Side-chain replacements in a minibinder against the regulatory protein TetR

The binder covers a largely helical surface of the regulatory protein TetR from Bacillota, where a patch of leucine, methionine and phenylalanine side chains is flanked by charged and polar residues. It is a 63-residue minibinder with three helices. All structures and outcomes described here are computed rather than measured, with effects on binding predicted from modelled interfaces.

Target sequence: MGRKTNKMSPSEKILHTAFECLSARGYANVSMRNIADEAGVALSQLTYYYRNKETLFLEVIHLMMLQYLREIEKKLETAADTKQKLASLIEFFKDLLRDNPKLLKLFIDFTAQALWIPSFREHLDNLFHRLAELIERNLLTDTETANRYPGYSAQSVSKLILGALFGTSIQIILGSSRDDSLESLYLAESLLN

Starting binder sequence: SESVWELYDKLSPERRRRFFFYLAYRVAEGLAPSGSENLTEEELREAWDKFMELMEEEDAEEQ

Co-folded model of the target and the binder:
Amino acid sequence: MGRKTNKMSPSEKILHTAFECLSARGYANVSMRNIADEAGVALSQLTYYYRNKETLFLEVIHLMMLQYLREIEKKLETAADTKQKLASLIEFFKDLLRDNPKLLKLFIDFTAQALWIPSFREHLDNLFHRLAELIERNLLTDTETANRYPGYSAQSVSKLILGALFGTSIQIILGSSRDDSLESLYLAESLLN
Amino acid sequence: SESVWELYDKLSPERRRRFFFYLAYRVAEGLAPSGSENLTEEELREAWDKFMELMEEEDAEEQ
Repeated sequence: MGRKTNKMSPSEKILHTAFECLSARGYANVSMRNIADEAGVALSQLTYYYRNKETLFLEVIHLMMLQYLREIEKKLETAADTKQKLASLIEFFKDLLRDNPKLLKLFIDFTAQALWIPSFREHLDNLFHRLAELIERNLLTDTETANRYPGYSAQSVSKLILGALFGTSIQIILGSSRDDSLESLYLAESLLN
Repeated sequence: SESVWELYDKLSPERRRRFFFYLAYRVAEGLAPSGSENLTEEELREAWDKFMELMEEEDAEEQ
């Protein structure tokens, strides 16, 4: 045991290792023992913090979502008007696809697991609701929605925006060509302007 | 003086992610009893100061 430099706590190390393993290999292909081995902790120590793989994945997703909600909200707050706010949101997704696709892959995997795991579905539903509310608060007022999208609620338009961004991102991640990957995001911008 | 979130915005993407994992650790240990979504300014500042000590130690070790 000897001298040990001050490093991440066991729980931090577990979360970091889980993020890396899950984003690299997918939820179905990673075990609690794999994560414990990679983190350099005993399996019993891992299960002390997180009872099972579902609980651990939920915590990773939850913490990543808290981070992203804050970062997205910050970008939207700093933009001057609705057009610039939408551009900032699209640029956020472009930067994420370019610089940190692991996170999008993790989120897509979580969404797929949520089809079969009720606790994941509940969490995902809450997350989509919070993202739609964020879009609504920042991009759409009731007056603006009534003027531009007569007959539709701001909530419905916000869900459409979220769906377009998510669906486009999936196609980009799965696509074989990077050259035309961003055009769909620019098109989404024009649909709202 | 700059807020913790203004300082957070200067971190690399990896360190921003690690800060949130560090917040979860502090909540679990009872050092931030308000919870990850409702941290007080005091809880957030203390977490930041300790997190930066860890990052400085890592930077020193890389040299």

In the starting model, binder helix 2 lays Arg17, Phe20, Phe21 and Ala24 across the target's nonpolar patch, which includes Leu15, Phe19, Leu63, Met64 and Leu66. Binder helix 1 meets target Arg70, Glu71 and Lys74, and helix 3 lies near the target's amino terminus. Each round makes one replacement in the parent sequence, meaning the best design so far, and is judged against it.

1. With A24W in place, the binder is predicted to underperform the parent sequence. Binder Ala24, in helix 2, rests its methyl group against target Leu63. The tryptophan variant cannot be placed reliably on the target, so its contacts are unknown, but an indole ring may be too large for this space. Alanine stays.

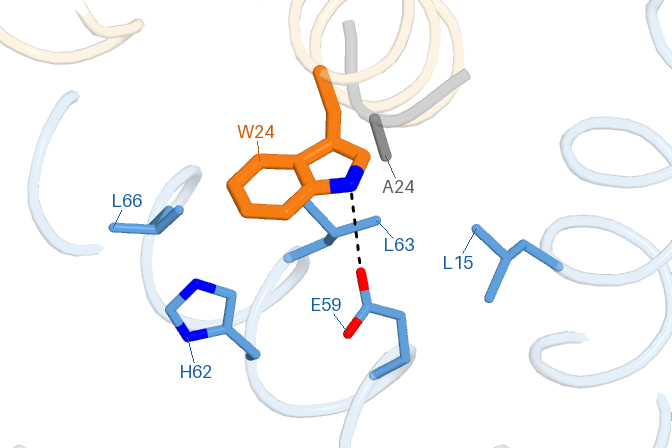
A24W beside target Leu15, Glu59, His62, Leu63 and Leu66, with the old side chain in gray, the new one in orange and the target's residues in blue. Here and below, any dashes link polar atoms that lie close in one sampled model; the discussion ignores those that don't recur across predictions.

2. The replacement F20L hurts predicted binding. In helix 2, binder Phe20 lies against target Leu66 and Gln67. Leucine is still hydrophobic but lacks the broad, flat ring, and plausibly covers these residues less well. The variant's bound arrangement is too uncertain to confirm this, and phenylalanine is retained.

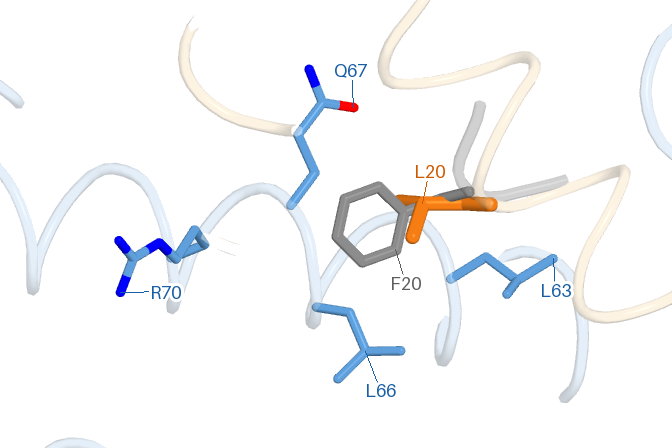
F20L with target Leu63, Leu66, Gln67 and Arg70.

3. Relative to the parent sequence, F21V is predicted to bind worse. Binder Phe21 reaches from helix 2 into a site formed by target Leu15, His16, Phe19, Leu63 and Met64. No dependable complex emerges for valine, although its short, branched side chain would presumably leave much of that site empty. The parent is unchanged.

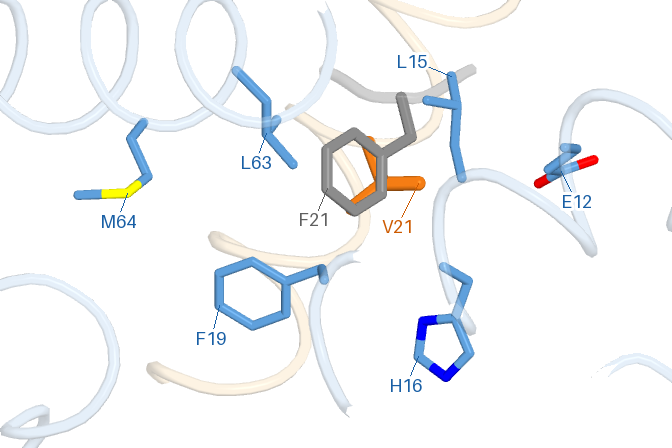
F21V among target Glu12, Leu15, His16, Phe19, Leu63 and Met64.

4. With F21L, the binder is expected to bind less tightly. Leucine extends further than valine toward the same target residues, yet the model again leaves the binder's placement unresolved. Taken together, the two replacements suggest that hydrophobicity alone is insufficient and that the size or shape of the ring matters. Binder Phe21 is kept.

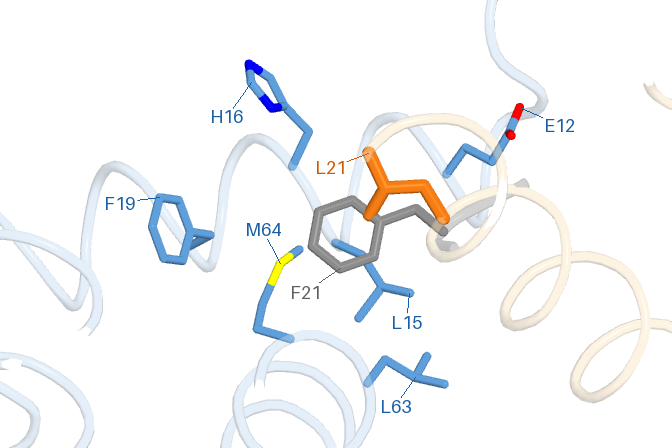
F21L among target Glu12, Leu15, His16, Phe19, Leu63 and Met64.

5. The E6D variant outperforms the parent sequence in the predictions. Binder Glu6, in helix 1, has no persistent partner on the target, whereas Asp6 forms a salt bridge with target Lys74. The charge is the same, so the shorter side chain may hold its carboxylate in a better position. Binder Glu37 also gains a hydrogen bond to target His62, which could contribute. E6D is carried forward.

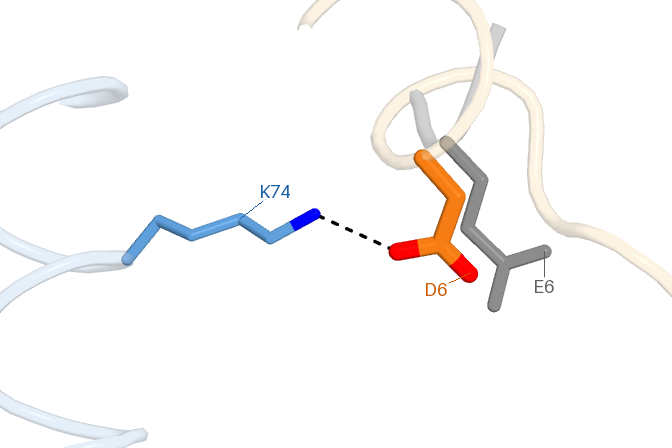
E6D beside target Lys74.

6. When introduced into this binder, S36V greatly improves predicted binding. Binder Ser36, in a loop, only grazes target Leu63 and Leu66, while valine settles against both. Exchanging a hydroxyl-bearing side chain for a branched hydrocarbon probably buries more of the nonpolar patch. Elsewhere, binder Glu58 gains contact with target Lys7, and binder Glu37 loses its hold on target His62, hydrogen bond included. S36V joins E6D in the parent sequence.

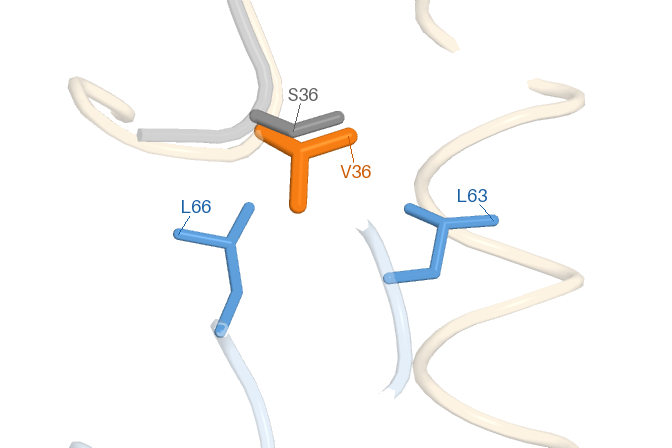
S36V beside target Leu63 and Leu66.

7. With A28R in place, the binder is predicted to outperform the parent sequence. Binder Ala28, in helix 2, makes no lasting contact with the target. Arginine lies against target Tyr49 and forms a hydrogen bond to target Tyr50, so its long chain and polar tip appear to extend the interface to this aromatic pair. The parent sequence becomes E6D/S36V/A28R.

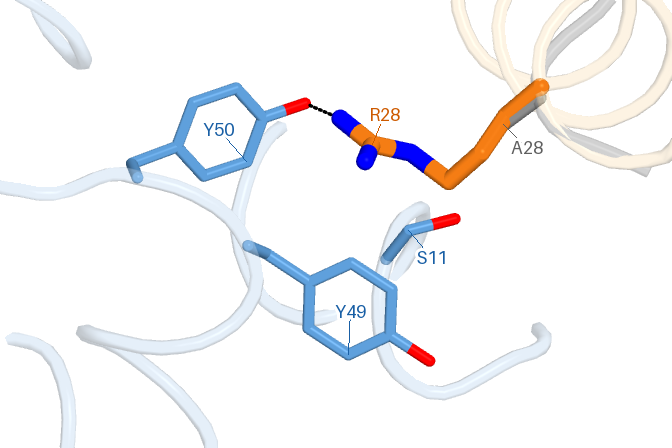
A28R with target Ser11, Tyr49 and Tyr50.

8. The replacement E58L hurts computed binding. Binder Glu58, in helix 3, touches target Lys7, but leucine finds no stable partner. Binder Glu57 and Glu61 also lose their salt bridges to that lysine, although Glu57 picks up contact with target Asn6. The glutamates may act together as an acidic patch that holds the lysine in place, and the replacement is dropped.

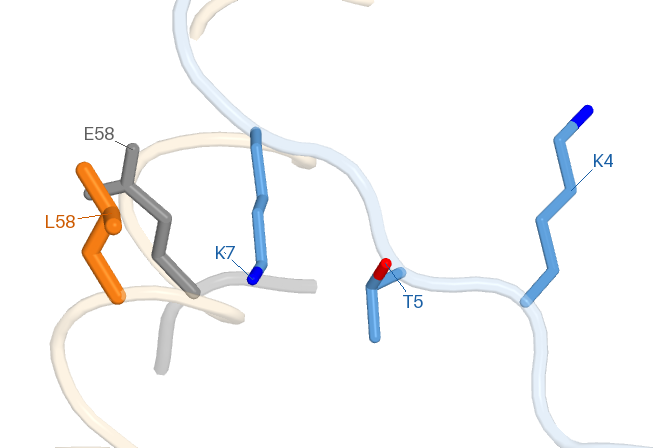
E58L near target Lys4, Thr5 and Lys7.

9. Relative to the parent sequence, R17Q is predicted to bind about the same. Binder Arg17, in helix 2, leans on target Phe19 and Met64 and forms a salt bridge with target Glu20. Glutamine keeps the packing without the bridge, suggesting that this charge pair adds little. Packing also lapses between binder Asp9 and target Lys74, and between binder Phe21 and target Phe19. Arginine remains.

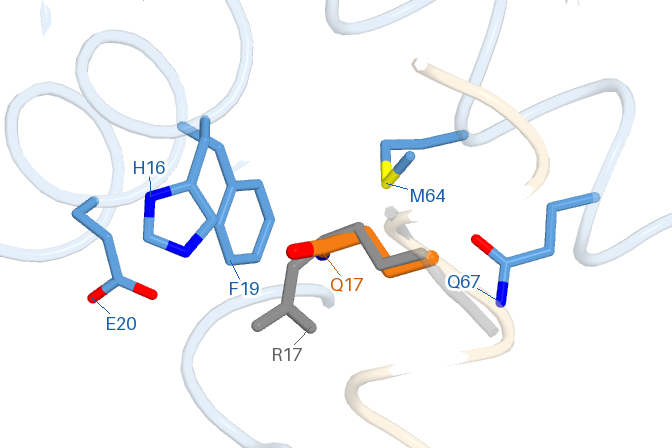
R17Q with target His16, Phe19, Glu20, Met64 and Gln67.

10. With D59Y, the binder is expected to bind about as tightly as before. Neither aspartate nor tyrosine at this helix 3 position engages the target consistently, which may be why so different a side chain is tolerated. Target Arg70 loses its packing with binder Tyr8 and its salt bridge with binder Asp9, at no evident cost. The replacement is not adopted.

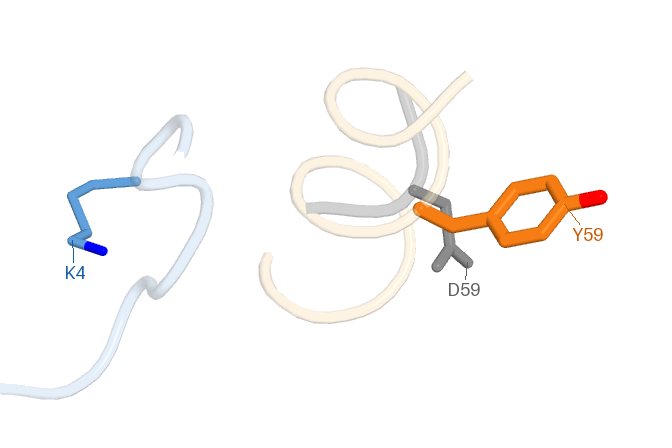
D59Y near target Lys4.

11. The E14G variant roughly matches the parent sequence in the predictions. Binder Glu14, in helix 2, only brushes target His16, so there seems to be little to lose when glycine removes the side chain. Glycine makes no regular contact, and binder Asp9 no longer rests against target Lys74. The parent keeps glutamate.

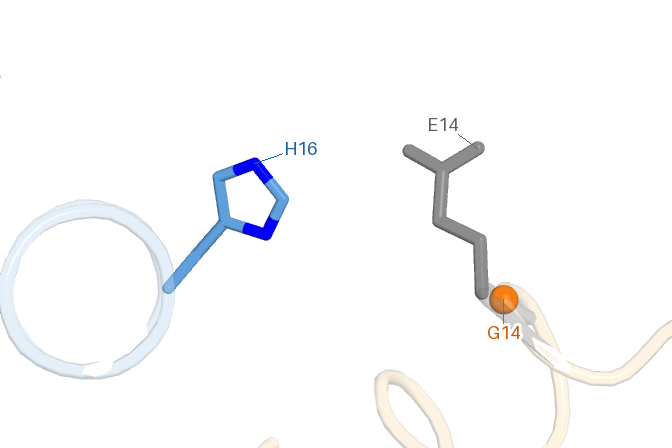
E14G beside target His16.

12. When introduced into the present parent sequence, F21V again impairs predicted binding. This time the contacts can be read: valine touches target Glu12 and Leu15, giving up the ring's contacts with target His16, Phe19, Leu63 and Met64. This supports the idea of an underfilled site. Binder Tyr22 and Asp9 also lose packing against target Glu12 and Lys74, respectively, while binder Glu58 gains contact with target Asn6. Phenylalanine stays.

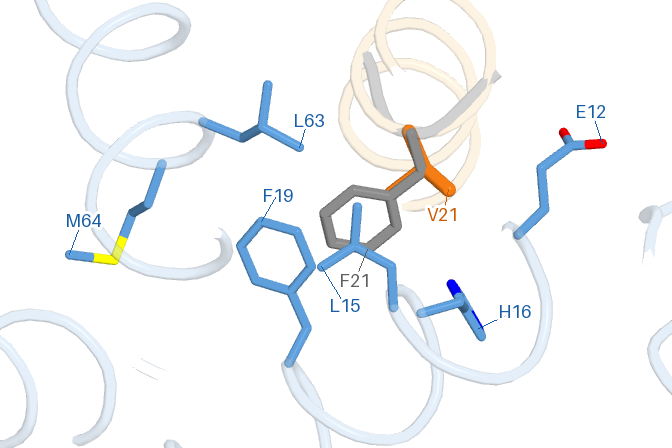
F21V among target Glu12, Leu15, His16, Phe19, Leu63 and Met64.

13. With R28L in place, the binder is predicted to underperform the parent sequence by a wide margin. Leucine still meets target Tyr49 but cannot make the hydrogen bond from binder Arg28 to target Tyr50. Packing between binder Asp9 and target Lys74 is also lost. The result points to arginine's polar, charged tip as the important feature, and the replacement is set aside.

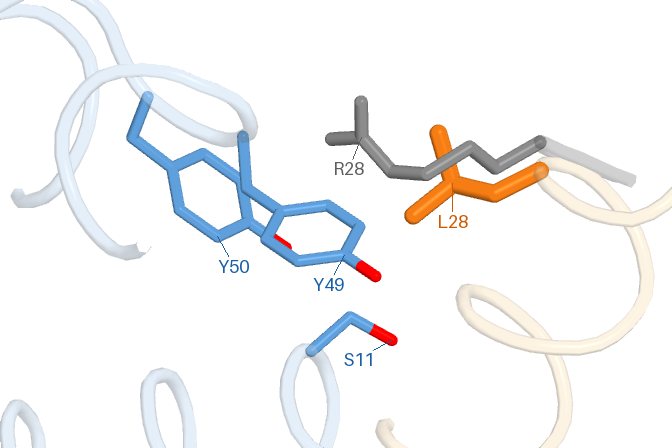
R28L with target Ser11, Tyr49 and Tyr50.

14. The replacement R28M severely hurts modelled binding. Methionine is long enough to touch target Tyr50, but reproduces neither arginine's hydrogen bond to it nor the contact with target Tyr49. As with leucine, nonpolar contact with one tyrosine seems a poor substitute for the guanidinium group, although these variants do not separate charge from hydrogen bonding. Binder Arg28 is retained.

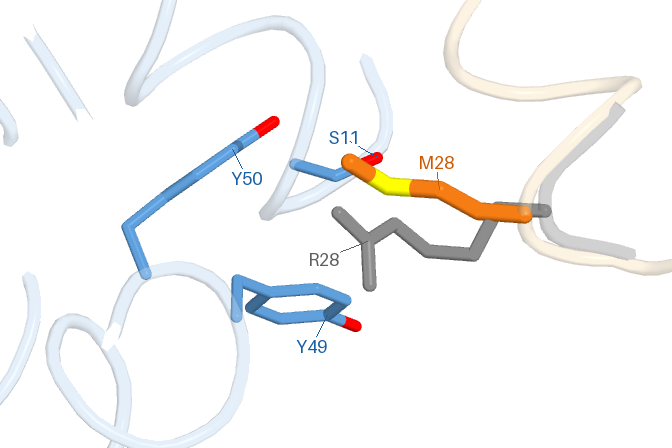
R28M with target Ser11, Tyr49 and Tyr50.

15. Relative to the parent sequence, A24I is predicted to bind worse. Isoleucine contacts target Leu63 as alanine does, but binder Val36 loses that same leucine and binder Arg28 no longer lies against target Tyr49. The added bulk probably interferes with neighbouring contacts, an interpretation that also fits the tryptophan variant. Alanine is kept.

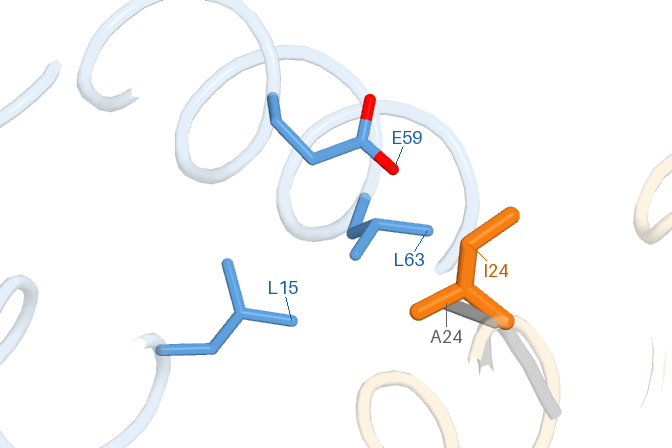
A24I beside target Leu15, Glu59 and Leu63.

16. With F21Y, the binder is expected to bind about as tightly as the parent sequence. Tyrosine preserves contact with target Leu15, His16 and Leu63, though not with Phe19 or Met64. Binder Arg17 also loses target Met64, while binder Glu14 gains packing against target His16. Since valine and leucine both fare worse, the aromatic ring appears to be what this site favors. With no clear gain, phenylalanine remains.

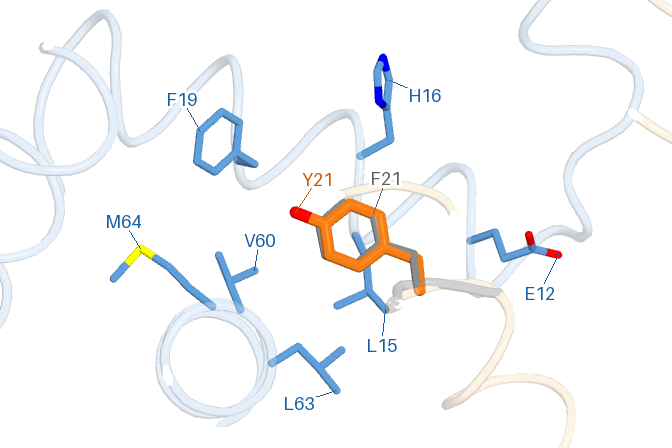
F21Y among target Glu12, Leu15, His16, Phe19, Val60, Leu63 and Met64.

The best design overall is E6D/S36V/A28R. It is predicted to bind far better than the starting sequence, and its interface is modelled with confidence.

Final binder sequence: SESVWDLYDKLSPERRRRFFFYLAYRVREGLAPSGVENLTEEELREAWDKFMELMEEEDAEEQ

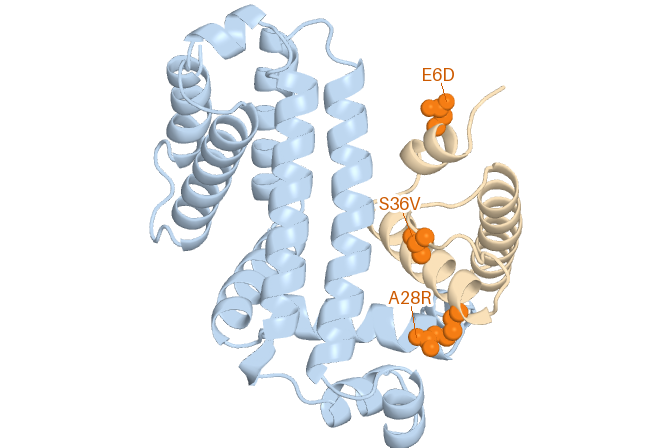
The whole final complex, with the target in pale blue, the binder in pale orange and the side chains of E6D/S36V/A28R as orange spheres.

The predictions favor a binder that fits closely over the target's nonpolar patch. On the binder, this means an aromatic ring at position 21, phenylalanine over leucine at 20, a small residue such as alanine at 24, and valine at loop position 36 to cover target Leu63 and Leu66. Around this centre they favor particular polar partners: binder Arg28 for target Tyr49 and Tyr50, binder Asp6 for target Lys74, and an acidic stretch of helix 3, including Glu58, for target Lys7.

Binder positions 14, 17 and 59 each tolerate the one replacement tried, without predicted benefit. The changes to avoid, on the computed evidence, are smaller aliphatic side chains at 20 or 21, added bulk at 24, leucine in place of the acid at 58 and, above all, a nonpolar substitute for arginine at 28.